Q: The target is FLOWERING LOCUS T, a plant protein that signals flowering, here from the commelinids. The most distinctive feature of its site is a tryptophan exposed on a loop. What meets it?

Target: MLRSRDPLIIGRIVGDVVDYFDASARLRVSYGNREITVGSELRPSQVANQPTVRITGRAGSLYTLVMVDPDVPGPSDPSEREYLHWFVTDIPEGGDVGHGTEVVAYEKPQPTAGIHRLAFVVFRQAAREAIYAPGWRSNFITRDMAECYNLGAPVAAAYFNCQRESSCGGRRWQG

Starting binder: DRELRRKMQKALRKFQRKIRKALRRLLGSGRITPKQVRRFQAFFNRQGHRLNFQFERAIREAQQ

Modelled complex:
Amino acid sequence: MLRSRDPLIIGRIVGDVVDYFDASARLRVSYGNREITVGSELRPSQVANQPTVRITGRAGSLYTLVMVDPDVPGPSDPSEREYLHWFVTDIPEGGDVGHGTEVVAYEKPQPTAGIHRLAFVVFRQAAREAIYAPGWRSNFITRDMAECYNLGAPVAAAYFNCQRESSCGGRRWQG
Amino acid sequence: DRELRRKMQKALRKFQRKIRKALRRLLGSGRITPKQVRRFQAFFNRQGHRLNFQFERAIREAQQ
Repeated sequence: MLRSRDPLIIGRIVGDVVDYFDASARLRVSYGNREITVGSELRPSQVANQPTVRITGRAGSLYTLVMVDPDVPGPSDPSEREYLHWFVTDIPEGGDVGHGTEVVAYEKPQPTAGIHRLAFVVFRQAAREAIYAPGWRSNFITRDMAECYNLGAPVAAAYFNCQRESSCGGRRWQG
Repeated sequence: DRELRRKMQKALRKFQRKIRKALRRLLGSGRITPKQVRRFQAFFNRQGHRLNFQFERAIREAQQ
């Protein structure tokens, strides 16, 4: 149930990336054998390599996953909203994302300013679908992609927060 | 259809590169600010995506 305390609403993934939706699938995203908690923070070094992803929902279905950053190059002036990090189609229900068709290869988050949201949005496909890569990652429009391919509303979403990794072992701090 | 899609994607990327180059020239000449460059780039990038999606939708509908 997406209500005022839902992390997707509090984090404004509903609004900035997708419209309100009723979740109908379970999305599990894991980096290094750790399943992410929606709305938690991960460092760029922790997300340098693509995660494992499993989608549990309607048996026999295929799913489309996008990973986007609505806060590129920074949340105060996100002129490249949404930046497309990953795009995978034909993901079988219950299987790993690796069994899908990778349309756009995983590009690691590299935030340079502010705290970025990295959102995973999942859609259920009506059938196996030939979906083609966009020409560039900047200013991707998740809503328009979903409309183009008749994917309907999202069936699941998740996000984590990420910011430039501190060199806190170093001595370049002033406050 | 596959070949047509590839040609259209190539044309869109070429157009996007030409726009980026033109904006860099205007910035270098002082005709526009860096903020204006970002705004214009965002606008053209979004329109390029929308055109691509409209094209894909038209192809798929014609195949129905």

A: That tryptophan is W136, and the starting binder, a 64-residue pair of helices, grips it from both. L12, R13 and Q16 on helix 1 pack on it, as do N45 and H49 on helix 2. Nearby lie the loop Y132 to G135 and a helix carrying D144, M145 and C148. The structures and binding outcomes discussed here are all computed; none is measured. In what follows, substituted residues are the binder's and the residues they touch are the target's.

Q: The first trial makes R13M on helix 1 with R38K and R46K on helix 2. R13 packs on G135 and W136, R38 forms a salt bridge with D77 and packs on S79, and R46 packs on N139 and I141. Is the trio predicted to be affinity-enhancing, affinity-reducing or neutral?

A: Affinity-reducing, by a large predicted margin, so the start remains the best design so far. The model settles on no reliable pose, leaving no new contacts to read. Lysine keeps the positive charge at 38 and 46, so lost charge there is not the explanation, and the blame can't be divided.

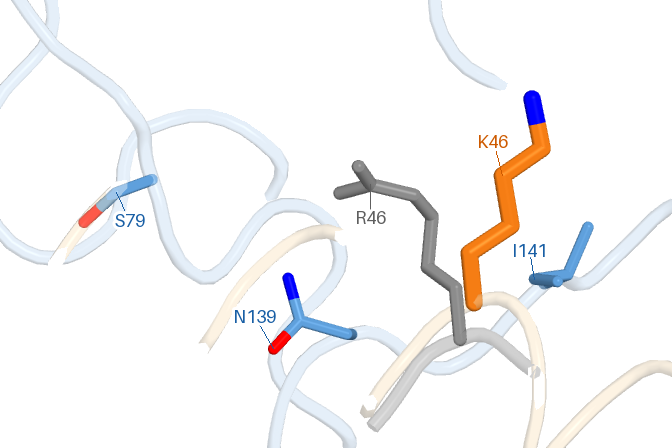
R46K near the target's S79, N139 and I141, with the old side chain gray, the new one orange and the target blue, laid onto the earlier design's pose. Each close-up shows one of several predicted models, with close polar atoms joined by dashes; the text counts only contacts that most of the models share.

Q: Next, L12F, R13I and R50N. L12 packs on W136 and R13 on G135 and W136, while R50, on helix 2, packs on I141 and forms a salt bridge with D144. True or false: predicted binding changes very little?

A: False; it is predicted to deteriorate greatly, and the trio is dropped. Again no pose is trustworthy. One likely contributor is R50N, since uncharged asparagine cannot form the salt bridge with D144.

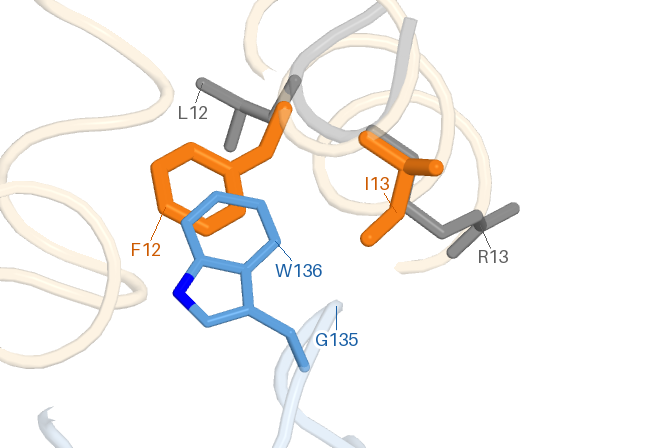
L12F and R13I beside the target's G135 and W136, laid onto the earlier design's pose.

Q: The next trial stays on helix 1: R5H, R13Q and Q16R. R5 packs on Y132, R13 on G135 and W136, and Q16 on W136. Is predicted binding better, or not?

A: Better, yes, and these three are carried forward. H5 still packs on Y132, and R16 on W136. Q13 keeps both of R13's packing contacts, and its side chain adds a hydrogen bond to the backbone of G135. The unchanged Q9 now packs on P134. Glutamine's polar side chain probably suits exposed loop backbone, though the gain belongs to the trio.

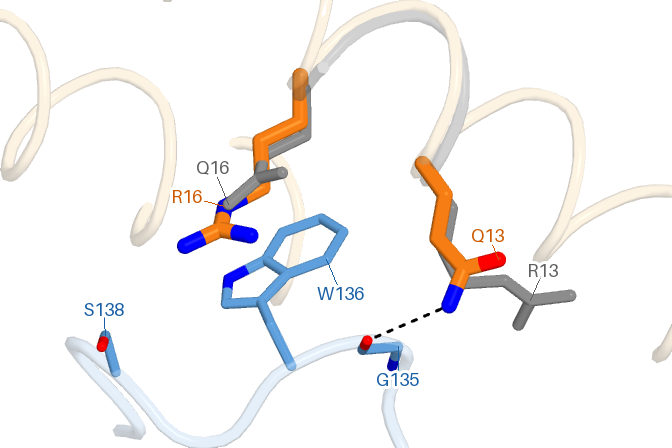
R13Q and Q16R around the target's G135, W136 and S138.

Q: On that new best design, Q13E joins F53R and E56D on helix 2. Q13 has the G135 and W136 contacts just described. F53 packs on F140, D144, M145 and C148; E56 packs on Y132 and hydrogen-bonds to Y149. Will this let the binder engage the target more strongly?

A: No, far less strongly, by the prediction, and the trio is rejected. The pose itself shifts. E13 holds no steady contact, R53 packs on Y149 and hydrogen-bonds to its backbone, and D56 packs on A130 with E129, a like charge, close by. Charged arginine is probably a poor stand-in for F53 in a largely hydrophobic spot.

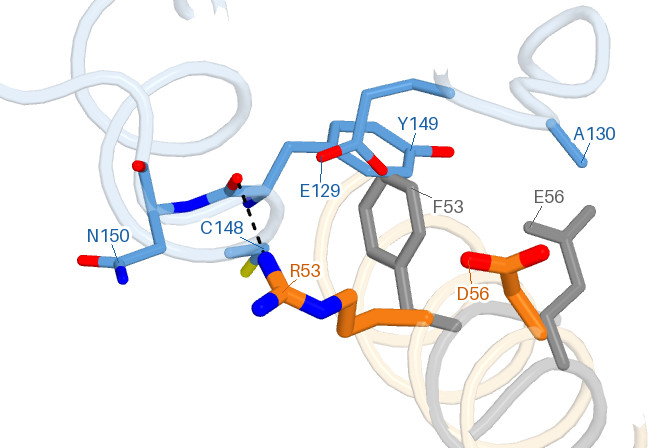
F53R and E56D near the target's E129, A130, C148, Y149 and N150, with the old binder laid onto the new pose.

Q: Q13E returns, now with N45A and F53A. N45 packs on W136 and N139, hydrogen-bonds to N139, and its own backbone hydrogen-bonds to W136. F53 packs as before. Does the trio hurt or help predicted binding?

A: Hurts, severely, so it goes no further. No dependable pose emerges. Alanine is much smaller than phenylalanine and probably leaves F53's place poorly filled, but the three changes aren't separated.

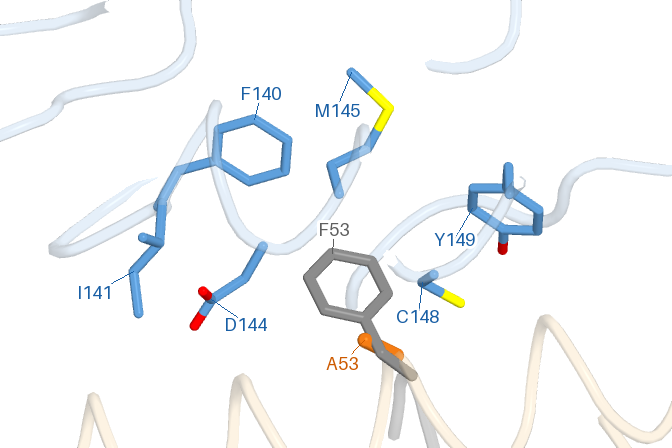
F53A facing the target's F140, I141, D144, M145, C148 and Y149, laid onto the earlier design's pose.

Q: Now R2E and Q9R on helix 1, with N52W on helix 2. R2 only grazes Y132, Q9 packs on P134 and hydrogen-bonds to the backbone of G135, and N52 has no steady contact. How is this classified?

A: Affinity-enhancing, as predicted, and it becomes the best design so far. E2 packs on Y132. R9 packs on P134 and G135 and hydrogen-bonds to the backbone of A133. W52 packs on Y132, A133 and P134 and hydrogen-bonds to Y132's backbone, while E56 gains packing on Y149. A large aromatic side chain probably uses this loop better than asparagine did, though the credit is shared.

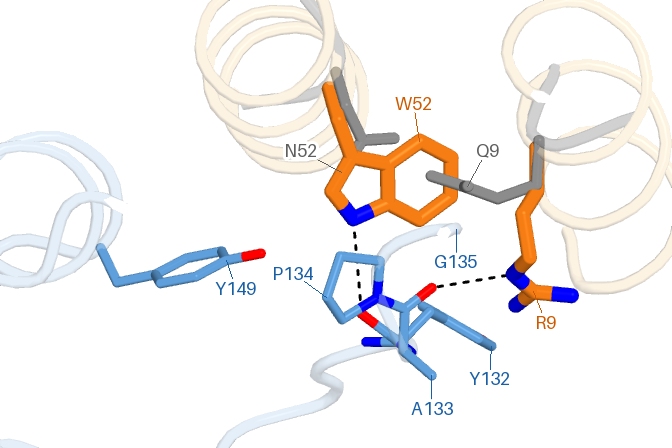
Q9R and N52W against the target's Y132, A133, P134, G135 and Y149.

Q: The next trial makes H5R, R9Q and Q13R. H5 packs on Y132; R9 and Q13 hold the loop contacts already described. True or false: predicted binding barely moves?

A: False; binding is predicted to deteriorate, and the best design so far stands. R5 keeps Y132, and Q9 keeps A133 and P134 but loses G135. R13 hydrogen-bonds to the backbone of P134 and gives up G135 and W136. That lost packing on W136 may matter. Elsewhere, H49 loses a hydrogen bond to W136's backbone, and R60 trades one to C148's backbone for a salt bridge with E129.

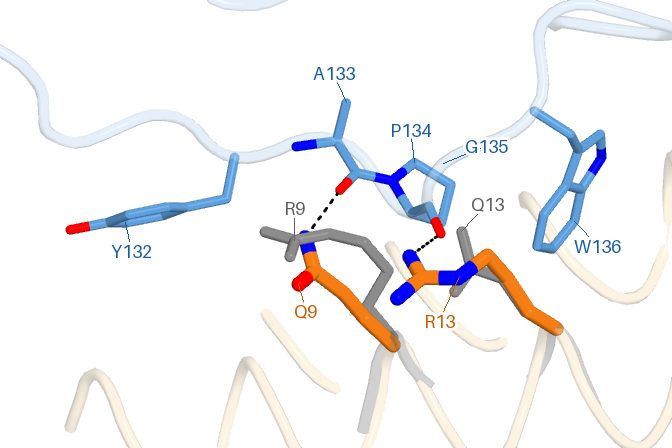
R9Q and Q13R along the target's loop from Y132 to W136.

Q: On helix 2, H49F, W52V and Q54L. H49 packs on P134, W136 and F140 and hydrogen-bonds to W136's side chain and to the backbones of W136 and S138. W52 covers Y132, A133 and P134; Q54 has no steady contact. Is predicted binding better?

A: Not. It's much worse, and the trio is discarded without a credible pose to inspect. Phenylalanine cannot replace histidine's hydrogen bonds, which probably contributes.

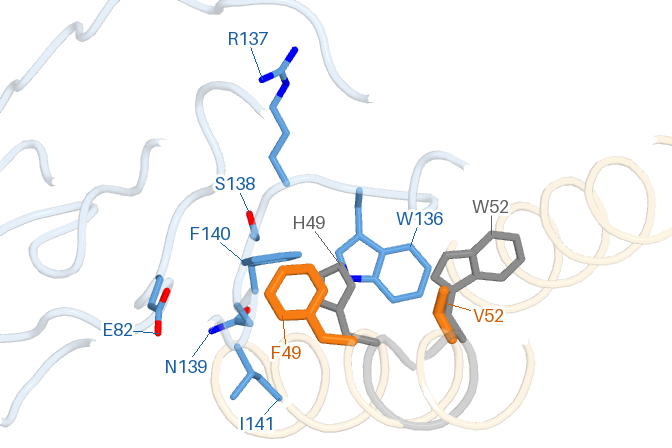
H49F and W52V near the target's W136, S138, N139, F140 and I141, laid onto the earlier design's pose.

Q: Then W52N, F53Q and E56D. W52 packs on the Y132 loop. F53 now also reaches Y149, and E56 packs on Y132 and Y149, with hydrogen bonds to Y149 and Y132's backbone. Will the binder engage more strongly?

A: No, far less strongly, the model predicts, and nothing is kept. It finds no convincing pose. Asparagine sat at 52 in earlier designs that did have one, so suspicion falls more on the other two, perhaps on polar glutamine replacing F53.

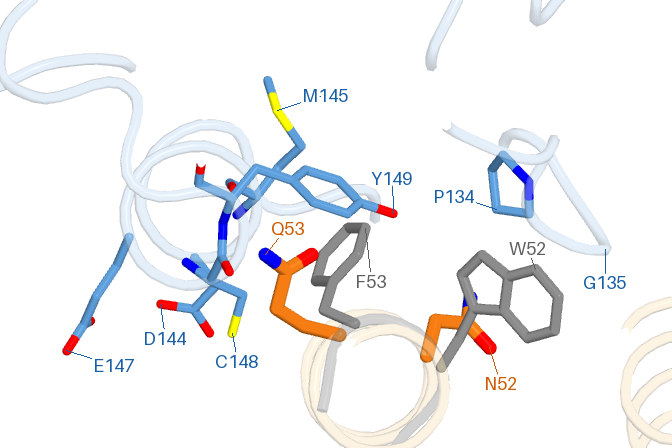
W52N and F53Q by the target's P134, G135, D144, M145, C148 and Y149, laid onto the earlier design's pose.

Q: R16L, A42T and R60M come next. R16 packs on W136, A42 just brushes S79 and N139, and R60 packs on Y149 and hydrogen-bonds to the backbone of C148. Hurts or helps, by prediction?

A: Hurts, so the best design so far is unchanged. L16 still packs on W136, and T42 gains a hydrogen bond to S79's backbone. M60 keeps Y149 but loses the bond to C148, plausibly because methionine lacks arginine's charge and polarity. Q13 also loses its packing on W136.

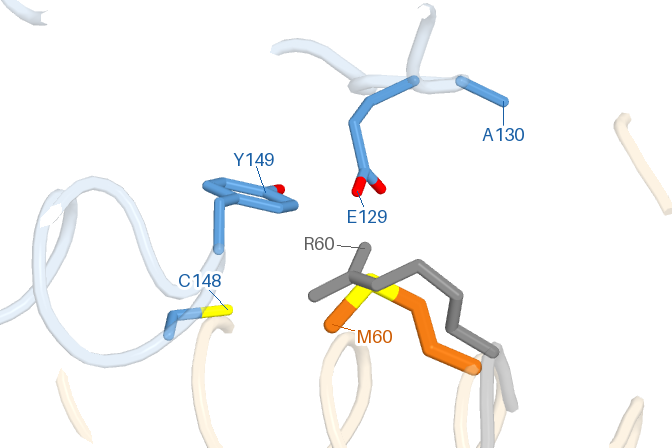
R60M beside the target's E129, A130, C148 and Y149.

Q: Q13H, N45H and R46K follow. Q13 and N45 both touch W136, and R46 packs on N139 and I141. Enhancing, reducing or neutral?

A: Affinity-reducing, in the model's estimate, and not adopted. H45 keeps N45's contacts and adds a hydrogen bond to S138; K46 keeps both of R46's. H13 retains G135 but loses W136, and R9 stops packing on P134 and G135. Those losses may outweigh the gain, but the trial doesn't isolate them.

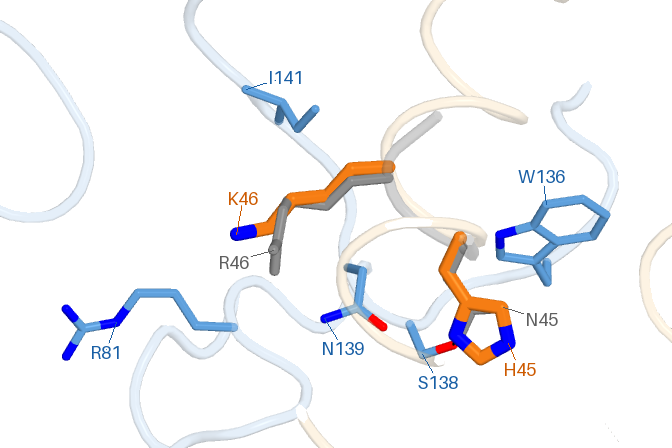
N45H and R46K near the target's R81, W136, S138, N139 and I141.

Q: W52F, F53L and R57K next. W52 and F53 have their known contacts, and R57 packs on C148. True or false: predicted binding changes very little?

A: True. With no predicted gain, the trio isn't carried forward. F52 still packs on Y132, A133 and P134 but loses the hydrogen bond. L53 gives up F140 and keeps the rest, while K57 hardly reaches C148. The two replacements at 52 and 53 remain hydrophobic and fairly large, which may be why they are tolerated.

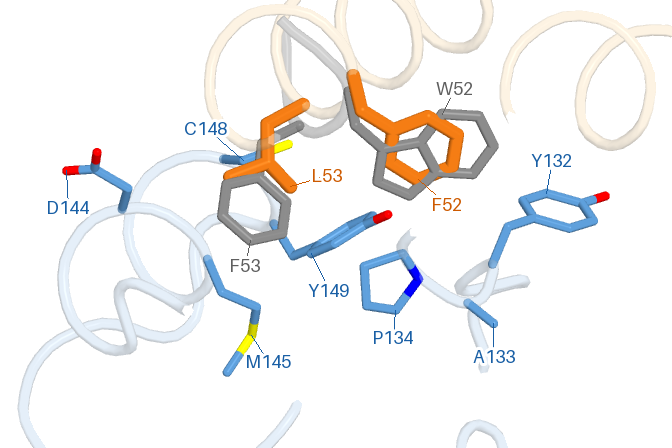
W52F and F53L against the target's Y132, A133, P134, D144, M145, C148 and Y149.

Q: H5R returns with E56Q and, in the loop between the helices, R31A. H5 packs on Y132, E56 touches Y132 and Y149, and R31 has no steady contact. Is predicted binding better?

A: Not better; about unchanged, so the best design so far stays. R5 still packs on Y132, and A31 touches nothing steadily. Q56 keeps only its packing on Y132. The contacts don't explain why losing the rest costs so little.

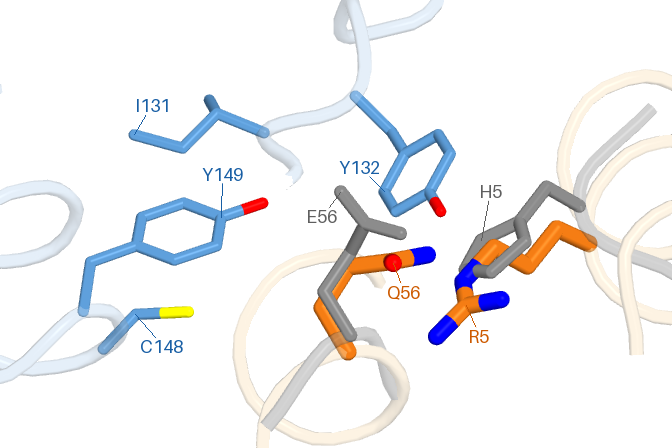
H5R and E56Q near the target's I131, Y132, C148 and Y149.

Q: Now R9Q, G48M and R50Y. R9 holds A133, P134 and G135, G48 scarcely meets W136, and R50 packs on I141 and pairs with D144. Will the binder engage more strongly?

A: No, far less strongly, by prediction, and the trio is set aside. Q9 loses G135, and M48 packs on W136, but N45 loses its contacts there. Y50 makes no steady contact. Tyrosine lacks the positive charge that pairs with D144, a likely part of the loss.

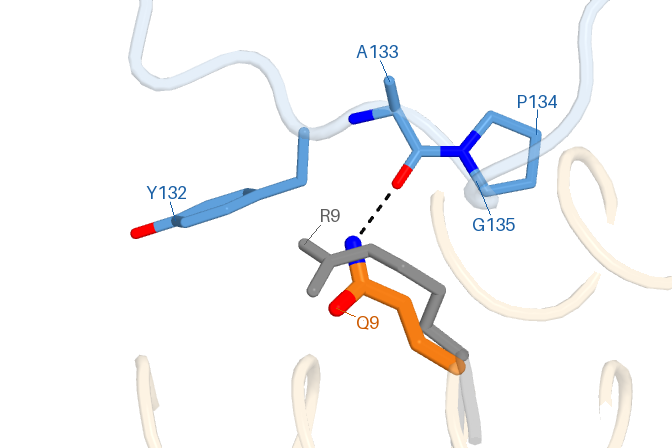
R9Q at the target's Y132, A133, P134 and G135.

Q: H5G, R16Q and R57P. H5 packs on Y132, R16 on W136 and R57 on C148. Does this hurt or help predicted binding?

A: Hurts, and the trio is not kept. Q16 still packs on W136, and P57 packs on Y149 instead of C148. G5 touches nothing steadily, as expected without a side chain, and E2 also loses Y132.

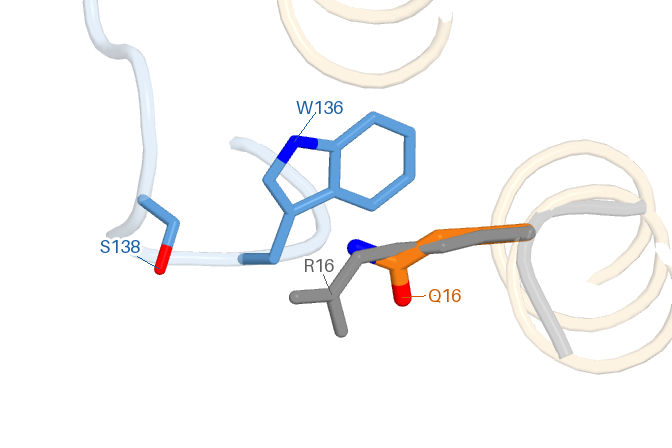
R16Q beside the target's W136 and S138.

Q: A42Q, Q54V and E56Y. A42 only skims S79 and N139, Q54 has no steady contact, and E56 bonds to Y149 and Y132's backbone. How is it classified?

A: Affinity-reducing, again as a prediction, and it is passed over. Q42 packs on S79, and V54 stays idle. Y56 hydrogen-bonds to E129 and packs on C148 and Y149, but loses Y132. R60 gains a salt bridge with E129 yet loses C148 and Y149; tyrosine's bulk may disturb this neighborhood.

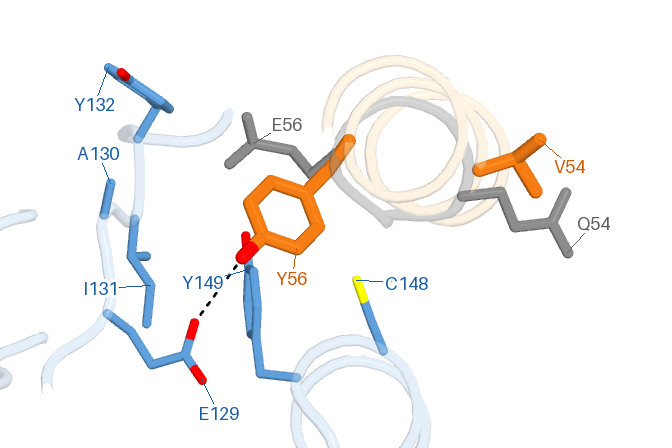
Q54V and E56Y near the target's E129, A130, I131, Y132, C148 and Y149.

Q: E2H, Q41A and F53R. E2 packs on Y132, Q41 barely contacts N139, and F53 packs on F140, D144, M145, C148 and Y149. True or false: little predicted change?

A: False; binding is predicted to deteriorate greatly, and the trio is refused. No pose is reliable. As in the earlier F53R trial, a charged side chain probably fits poorly among F140, M145 and C148.

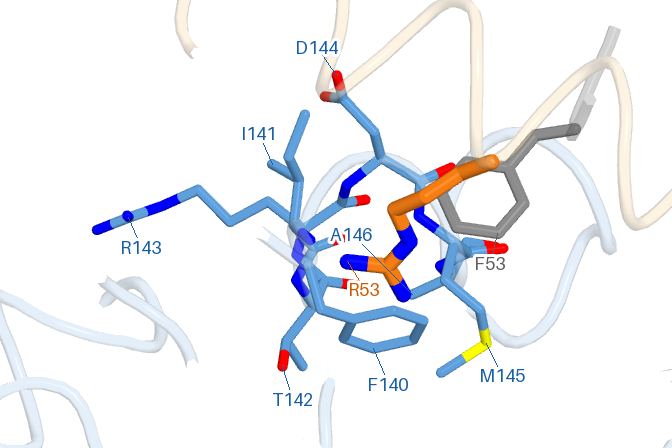
F53R facing the target's F140, I141, D144 and M145, laid onto the earlier design's pose.

Q: Which design ends up best?

A: The one carrying R2E, R5H, Q9R, R13Q, Q16R and N52W, predicted to bind better than the start.

Final binder: DEELHRKMRKALQKFRRKIRKALRRLLGSGRITPKQVRRFQAFFNRQGHRLWFQFERAIREAQQ

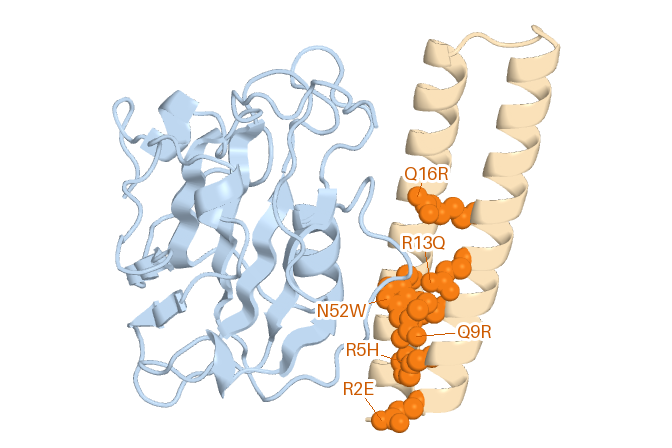
The whole final complex, with the target pale blue, the binder pale orange and the side chains that differ from the start as orange spheres.

Q: So what does this target want from a binder?

A: The predictions favor a hydrophobic side chain at 53, facing F140, M145 and C148: phenylalanine, or perhaps leucine. Every set placing alanine, glutamine or arginine there fares far worse. They favor arginine at 50 for D144, since both sets that remove it collapse. At 52, a large aromatic suits the Y132 to P134 loop.

Around W136, they favor keeping H49 and N45, with glutamine at 13 to reach G135's backbone as well; no set replacing that glutamine improves. Position 16 is looser, as arginine, glutamine and leucine all pack on W136. At 5, histidine or arginine can cover Y132, while glycine cannot. Arginine at 9 and 60 supplies hydrogen bonds to loop or helix backbone, and R38 pairs with D77.

The things to avoid are polar or undersized side chains at 53, uncharged ones at 50, and aspartate or tyrosine at 56, where glutamate works and glutamine seems tolerated. Because substitutions came in threes, these remain leanings about single positions, not proofs.